# Tuning an antibody against a DMP19 domain protein

A single serine on the target touches both chains of the starting antibody Fv, within a largely helical site. The target is a DNA mimic protein DMP19 C-terminal domain-containing protein from Bacillota. All structures here are computer models, and the binding outcomes are predicted from them rather than measured.

Target sequence: MKVLVKKEKMENNEYYLWNRFIECLLNEEFGDDLSRIQKVAKHCFWYDAEMNSGGHSGYFECYSDENFDEIEKSLVNIGAEEYAKNFKIAIETGEKDDYIITDDKFGELTPVLTDIIRTYVMDNINEFFIIVG

Starting antibody: VH: QVQLQQSGPRLVRPSQTLSLTCAISGDSVSSSNLAWSWIRQSPSRGLEWLGRTYYQYSWRNDYAVSVKSRITVNPDTSRNQFTLQLNSVTPEDTALYYCARAWIYRGGGAFEYWGQGTLVTVSS VL: QSALTQPASVSGSPGQSITISCTGTSSDGGGFLGVTWYQQHPDKAPKVLLYYNSRRASGVSSRFSGSKSGNTASLTISGLQAEDQADYHCSSYTVFGTMVFGGGTKLTVL

Modelled complex:
């Protein structure tokens, strides 16, 4: 489902909707039946969050039940193709070196994955929020 | 061998700016995989992360909400160091201040290298 | 008030096992990521024991182990030794790019 946002809350706060998106994911405010765009954004957001905490080994430990083909496709869908390629390498051979190479590659890629995700969410804002007021 | 060496005044008067410097050897402040933080410790509040600077495509900063309006953390690539500025200090800012390094993508934000600590007293 | 709650103190005898808890309190439903545990002896900087809930830092004894269940992370020290007497801190990295510490736990070895 979409979340209602008052237009006045957005004034003088260019990051309000991005922070609200994060809060909605944390509190499951989009509900159980996510749209395709909502699912893509959620998949990419949690991958990015875990990479900035525990790297690939942390992500695979926490998300061992995920369909990794869908995670890879989600990264491609937001325009993060080099991140998707690196993710595939991490799945296939990354455990051999405790993900050192693929974690290092993640840190070298530009633009930062967070910025790609934010752009995707902001470009599709009407899939997440209904702005009222 | 990575080492963090702190410098700065130990006594600051209320309303002034607290300024500390952390010199880095064995690493580069501009390394894209590393984040450089300031942390303080006091008996009443324990350990308190204040903020960080790091280079990831561009220079970036994150600050704790409690000090965000008063804090600046700056890199200095020419001297391979980073600094803390905390404005408008009060006696509640009295603490042992540490600089610290963490990996961004592998260590879970763990601070594996710490400076020696600088006890800063804020009193009139 | 700290978003991570630890007991103020715990105690144990040599050879015993003890557990220190770290519980998240968040208005946003416990949105902290992996937990890092530090050991701090008097007049020294904190030293990493475990990161991302259960992973031992280089050179840390297997006597130190960790887990996380729901909002609570746990540090377990088995085979308690006199040198384990120290302060123990938990921390977590948030999805907003900030770090928070727990209040700390003083471990006494009797």
């Amino acid at each position: 489902m979409k979340v209602l946002v008052k237009k006045e809350k957005m004034e003088n706060n260019e990051y309000y909707l991005w922070n609200r998106f994060i809060e909605c994911l944390l509190n499951e405010e989009f509900g159980d039946d996510l749209s395709r765009i909502q699912k893509v954004a959620k998949h990419c957001f949690w991958y990015d969050a875990e990479m900035n905490s525990g790297g690939h080994s942390g992500y695979f430990e926490c998300y061992s039940d995920e369909n990794f083909d869908e995670i890879e496709k989600s990264l491609v869908n937001i325009g993060a193709e080099e991140y998707a390629k690196n993710f595939k390498i991490a799945i296939e051979t990354g455990e051999k070196d405790d993900y050192i190479i693929t974690d290092d590659k993640f840190g070298e890629l530009t633009p930062v994955l967070t910025d790609i995700i934010r752009t995707y969410v902001m470009d599709n804002i009407n899939e997440f929020f209904i702005i009222v007021g | 061998q990575v080492q963090l060496q702190q410098s700065g005044p130990r006594l600051v008067r209320p309303s002034q700016t607290l300024s500390l410097t952390c010199a880095i050897s064995g690493d580069s402040v501009s390394s894209s995989n590393l984040a450089w933080s300031w942390i303080r410790q006091s008996p009443s509040r324990g350990l308190e992360w204040l903020g960080r600077t790091y280079y990831q495509y561009s220079w970036r900063n994150d600050y704790a909400v409690s000090v965000k309006s008063r804090i600046t953390v700056n890199p200095d690539t020419s001297r391979n160091q980073f600094t803390l500025q905390l404005n408008s200090v009060t006696p509640e800012d009295t603490a042992l201040y540490y600089c610290a390094r963490a990996w961004i993508y592998r260590g879970g934000g763990a601070f594996e290298y710490w400076g020696q600590g600088t006890l800063v007293t804020v009193s009139s | 008030q700290s978003a991570l709650t630890q007991p103020a103190s715990v105690s144990g005898s040599p050879g015993q096992s003890i557990t220190i808890s770290c519980t998240g309190t968040s208005s946003d439903g416990g949105g902290f990521l992996g937990v890092t545990w530090y050991q701090q002896h008097p007049d020294k900087a904190p030293k990493v024991l475990l990161y991302y809930n259960s992973r031992r830092a280089s050179g840390v004894s297997s006597r130190f182990s960790g887990s996380k269940s729901g909002n609570t992370a746990s540090l377990t020290i088995s085979g308690l030794q006199a040198e384990d007497q120290a302060d123990y801190h938990c921390s977590s990295y948030t999805v907003f790019g900030t770090m928070v510490f727990g209040g700390g736990t003083k471990l006494t070895v009797l």

Numbering runs sequentially along each chain, not by an antibody scheme. Antibody residues are marked heavy-chain or light-chain.

## 1. Heavy-chain Q56M and light-chain V95M

Heavy-chain Q56 rests on target V112, and light-chain V95 on target F45. Should Q56M/V95M go into the affinity-maturation round?

No; the pair is predicted to undermine binding, so the start remains the running best. The variant cannot be placed reliably on the target, leaving the cause unclear.

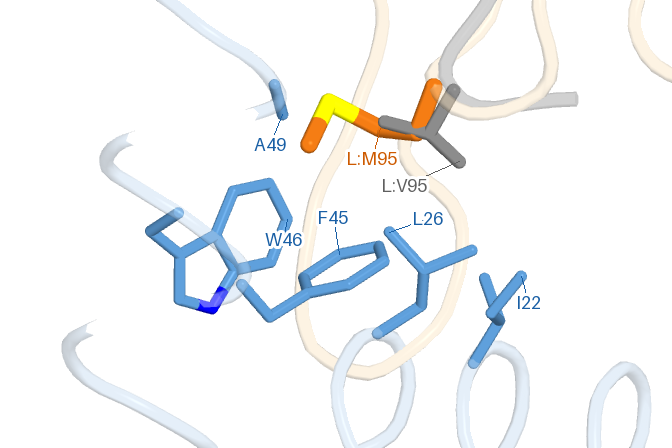
Light-chain V95M, overlaid on the earlier pose near target F45 and W46, with the old side chain gray, the new orange and target residues blue. Each close-up shows one of several predicted models, with close polar atoms joined by dashes; the description keeps to bonds found in a majority of the models.

## 2. Heavy-chain Y105H and light-chain G30R

Heavy-chain Y105, in CDR-H3, lies against target N52, F106 and G107 and shares a backbone hydrogen bond with G55. Light-chain G30, in CDR-L1, has no consistent partner. What is the expected outcome of Y105H/G30R?

Predicted binding is greatly improved, and this becomes the running best. The histidine loses the G55 bond but keeps F106 and G107 and hydrogen-bonds to N52. The arginine reaches target W46 and forms a salt bridge with E28, though near the positive K42. Either substitution could supply the gain.

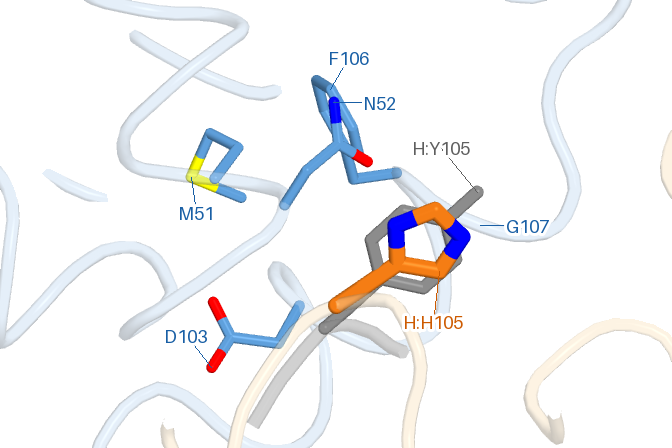
Heavy-chain Y105H with target N52, F106 and G107.

## 3. Heavy-chain Y57L and light-chain F96I

Heavy-chain Y57 touches target T110, while light-chain F96 covers target I22, E23 and L26. Is Y57L/F96I likely to strengthen binding?

No, it is predicted to weaken it sharply and is dropped. No dependable pose emerges. Losing a broad aromatic face may matter, but neither substitution is isolated.

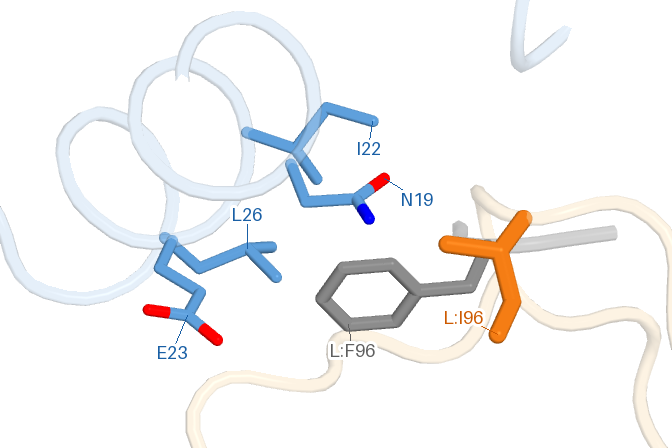
Light-chain F96I with target I22, E23 and L26.

## 4. Light-chain R30Q

Light-chain R30 contacts target W46 and pairs with E28. Does the R30Q variant outperform the running best?

No, they are predicted to perform alike, and arginine stays. Glutamine only grazes target L25, L26 and W46. The salt bridge seems to add little overall, perhaps because repulsion from target K42 offsets it.

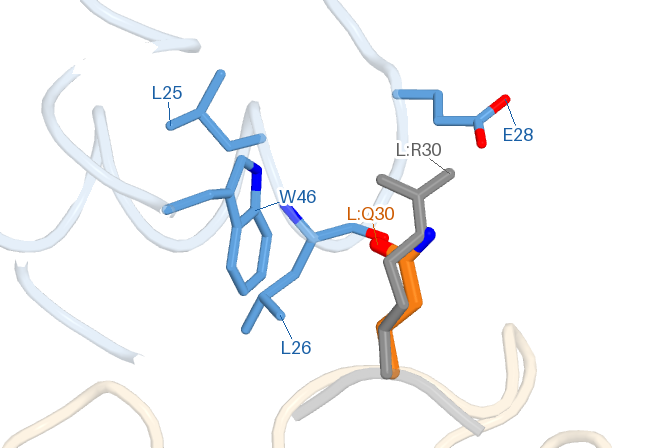
Light-chain R30Q with target L25, L26, E28 and W46.

## 5. Heavy-chain H105F and light-chain R55S

Heavy-chain H105 hydrogen-bonds to target N52. Light-chain R55, in CDR-L2, hydrogen-bonds to target S57 and pairs with E61. Is the H105F/R55S variant predicted to bind more strongly?

No, much more weakly, so it is set aside. Phenylalanine sits against target N52, F106 and G107 without the hydrogen bond, and the short serine holds no lasting contact. Lost polar interactions at either position plausibly explain the drop.

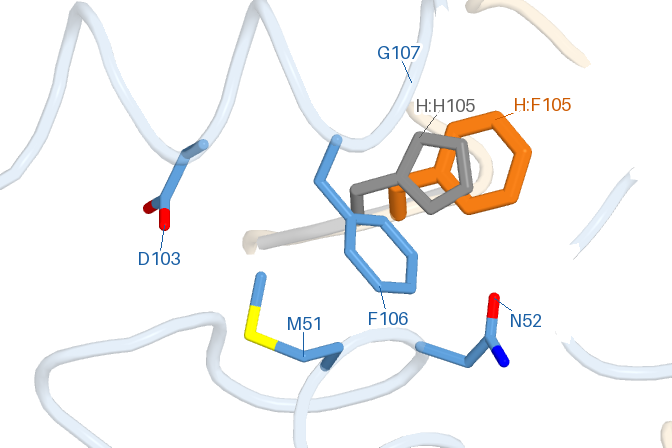
Heavy-chain H105F with target N52, F106 and G107.

## 6. Heavy-chain I104R and light-chain R30Q

Heavy-chain I104 brushes target M51, N52 and S53, and light-chain R30 meets target E28 and W46. Before I104R/R30Q goes on the order sheet, does it hurt binding?

Yes, predicted binding suffers badly, and the running best stands. The variant's pose is uncertain. Since R30Q alone is about neutral, suspicion falls on I104R, whose long, charged side chain may disturb CDR-H3.

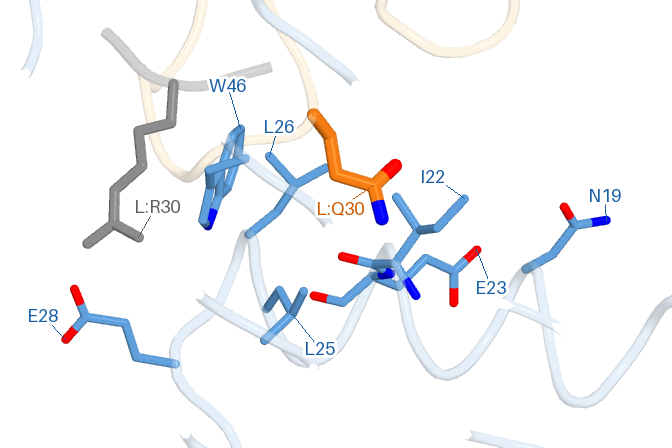
Light-chain R30Q, overlaid on the earlier pose near target L26, E28 and W46.

## 7. Light-chain Y93I

Light-chain Y93, in CDR-L3, leans on target N52. Should Y93I go into the affinity-maturation round?

Yes; it is predicted to boost binding and joins the running best. Isoleucine contacts target S53 instead, while light-chain F96 gains target N19 and loses L26. A smaller, branched side chain may let the loop settle more comfortably.

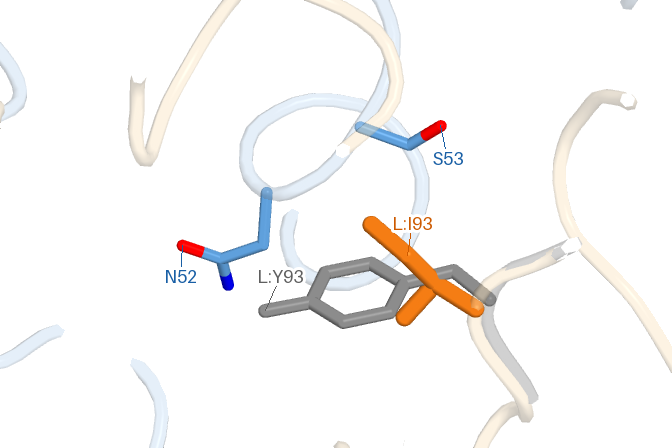
Light-chain Y93I with target N52 and S53.

## 8. Heavy-chain R106H and light-chain R30H

Heavy-chain R106 skims target S53, G54, G55, I100 and D103. Light-chain R30 now lies on target W46, near K42. How is R106H/R30H expected to compare with the running best?

Binding is predicted to be severely impaired, so both arginines stay. Heavy-chain H106 keeps only faint contacts, and light-chain H30 leaves W46, merely grazing target L26. Histidine may lack the reach or charge this acidic surface favors, though the two effects cannot be separated.

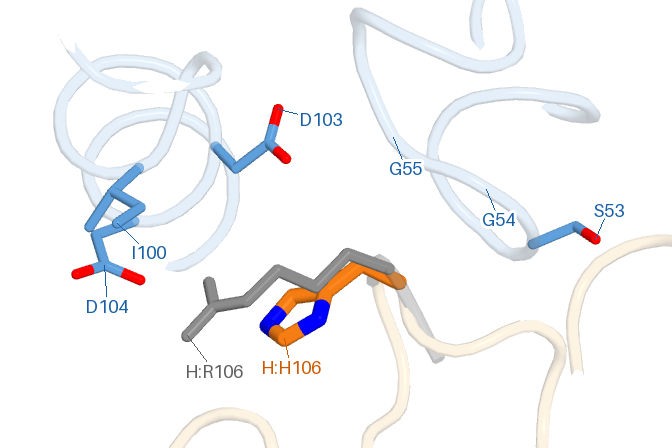
Heavy-chain R106H with target S53, I100, D103 and D104.

## 9. Light-chain V95L/F96Y

Light-chain V95 sits among target I22, L26, F45 and W46, while light-chain F96 meets target N19, I22 and E23. Is V95L/F96Y likely to strengthen binding?

No, modelled binding weakens, and the pair is left out. Leucine loses F45, tyrosine loses E23, and light-chain R30 slips off W46. Poorer packing apparently outweighs a new hydrogen bond from the light-chain G34 backbone to target S53.

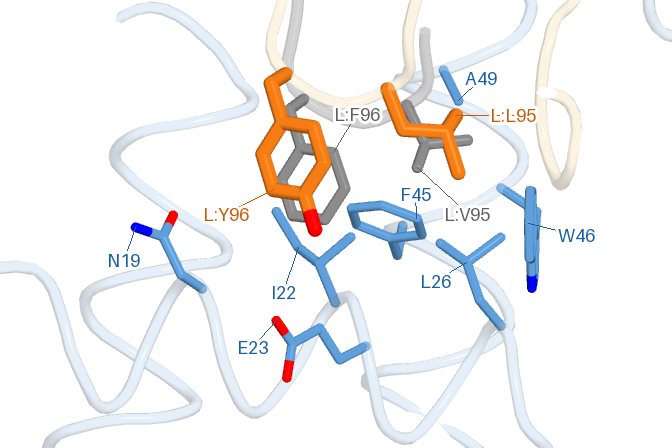
Light-chain V95L/F96Y with target I22, E23, F45 and W46.

## 10. Light-chain V95M

Light-chain V95 occupies the hydrophobic patch of target I22, L26, F45 and W46. Does the V95M variant outperform the running best?

No, it is predicted to underperform by a wide margin and is discarded. Methionine keeps the patch except I22, and light-chain I93 loses target S53. Hydrophobicity alone seems insufficient; a flexible side chain may brace the loop poorly.

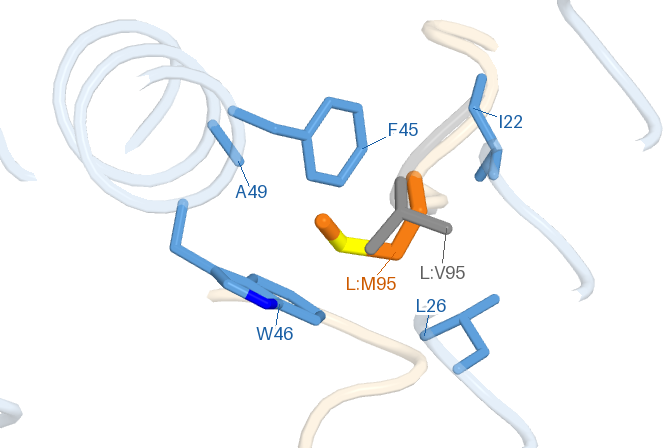
Light-chain V95M with target I22, L26, F45 and W46.

## 11. Heavy-chain R60N

Heavy-chain R60, in CDR-H2, lies along target V112 and forms a salt bridge with D115. Is the R60N variant predicted to bind more strongly?

No, its computed binding is weaker, and arginine is retained. Asparagine makes no persistent contact, probably because it is short and uncharged.

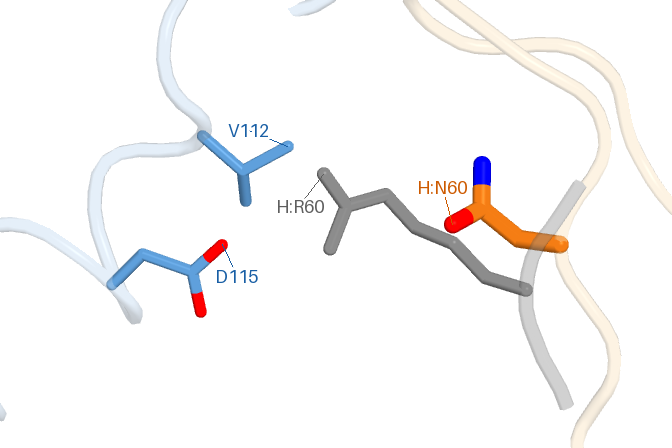
Heavy-chain R60N with target V112 and D115.

## 12. Heavy-chain Y57Q

Heavy-chain Y57, also in CDR-H2, rests against T110 in a target loop. Before Y57Q is ordered, is it expected to hurt binding?

No, it is predicted to help and is carried forward. Glutamine touches the same threonine, so the contacts do not explain the gain.

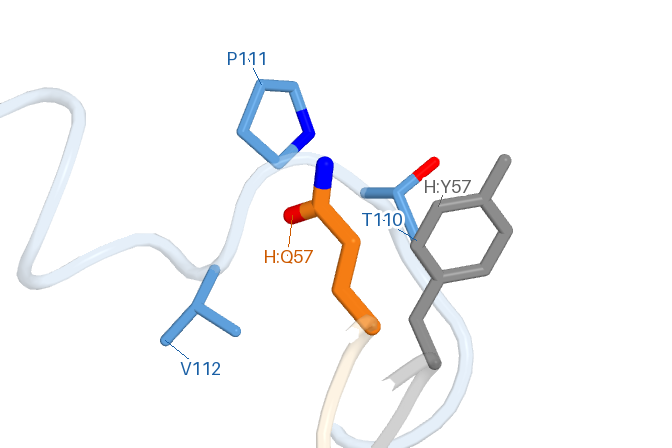
Heavy-chain Y57Q with target T110, P111 and V112.

## 13. Light-chain R55K/V95Y

Light-chain R55 now hydrogen-bonds to target S57 and the G54 backbone, and light-chain V95 touches target I22, L26 and W46. Should R55K/V95Y go into the affinity-maturation round?

Yes; it boosts predicted binding and becomes the running best. Lysine keeps the S57 bond, while tyrosine trades I22 for target F45 and A49. Heavy-chain R106 and G107 lose backbone bonds to target S53. A rigid ring may suit the aromatic patch better than leucine or methionine, but the lysine could also contribute.

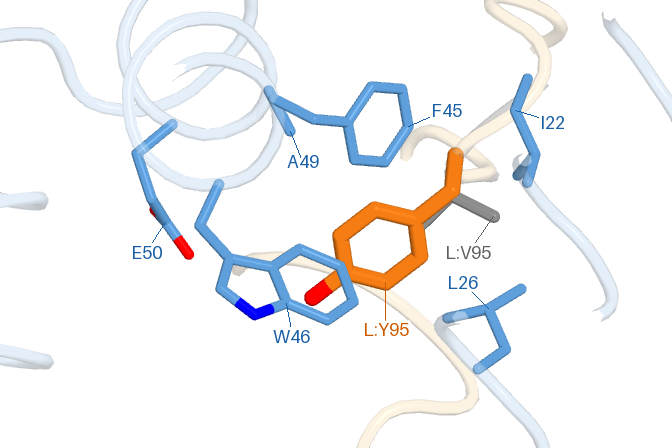
Light-chain V95Y with target L26, F45, W46 and A49.

## 14. Heavy-chain G108I

Heavy-chain G108 hydrogen-bonds to target S53, backbone to backbone. What binding outcome is expected for G108I?

Predicted binding is heavily impaired, so glycine stays. Isoleucine fails to engage the target, and heavy-chain H105 loses its hydrogen bonds to target M51 and N52. The loop probably needs glycine's small size or backbone freedom.

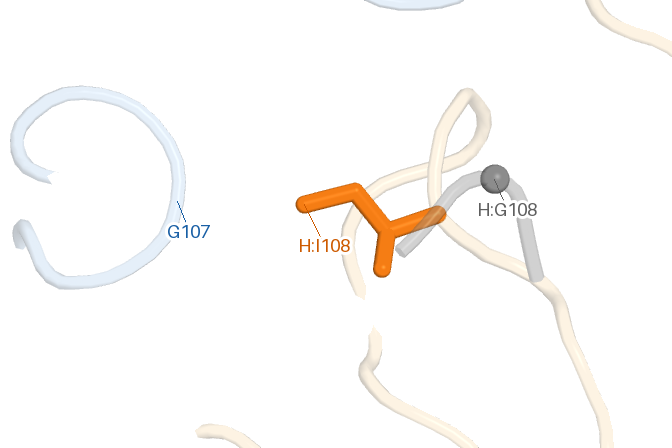
Heavy-chain G108I near target G107, with the earlier antibody overlaid on the new pose.

## What the target wants from a binder

The best design overall is variant 13, carrying heavy-chain Y57Q/Y105H and light-chain G30R/R55K/Y93I/V95Y. It is predicted to bind far better than the start, with a confidently modelled interface.

Final antibody: VH: QVQLQQSGPRLVRPSQTLSLTCAISGDSVSSSNLAWSWIRQSPSRGLEWLGRTYYQQSWRNDYAVSVKSRITVNPDTSRNQFTLQLNSVTPEDTALYYCARAWIHRGGGAFEYWGQGTLVTVSS VL: QSALTQPASVSGSPGQSITISCTGTSSDGRGFLGVTWYQQHPDKAPKVLLYYNSKRASGVSSRFSGSKSGNTASLTISGLQAEDQADYHCSSITYFGTMVFGGGTKLTVL

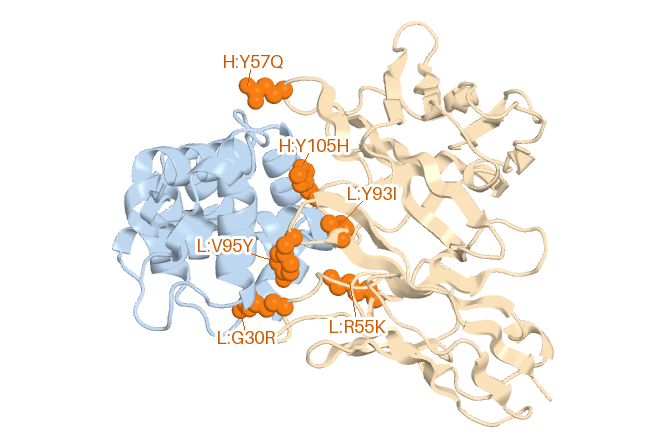
The final complex, with the target pale blue, the antibody pale orange and side chains that differ from the start as orange spheres.

Around target N52 and S53, the predictions favor a close fit with hydrogen bonds: heavy-chain H105 and G108, beside a compact light-chain I93. On the hydrophobic surface spanning target I22, L26, F45 and W46, they favor aromatic light-chain Y95 and F96. Polar anchors complete the interface, with heavy-chain R60 reaching target D115, light-chain K55 bonding to target S57, and the unvaried light-chain Y52 bonding to target E50. Support for the histidine, the lysine and the aromatic pair comes only from paired substitutions.

Glutamine is preferred to tyrosine at heavy-chain 57, and light-chain 30 accepts arginine or glutamine. The predictions argue against bulk at heavy-chain 108, a short neutral residue at heavy-chain 60, methionine at light-chain 95 and, probably, arginine at heavy-chain 104.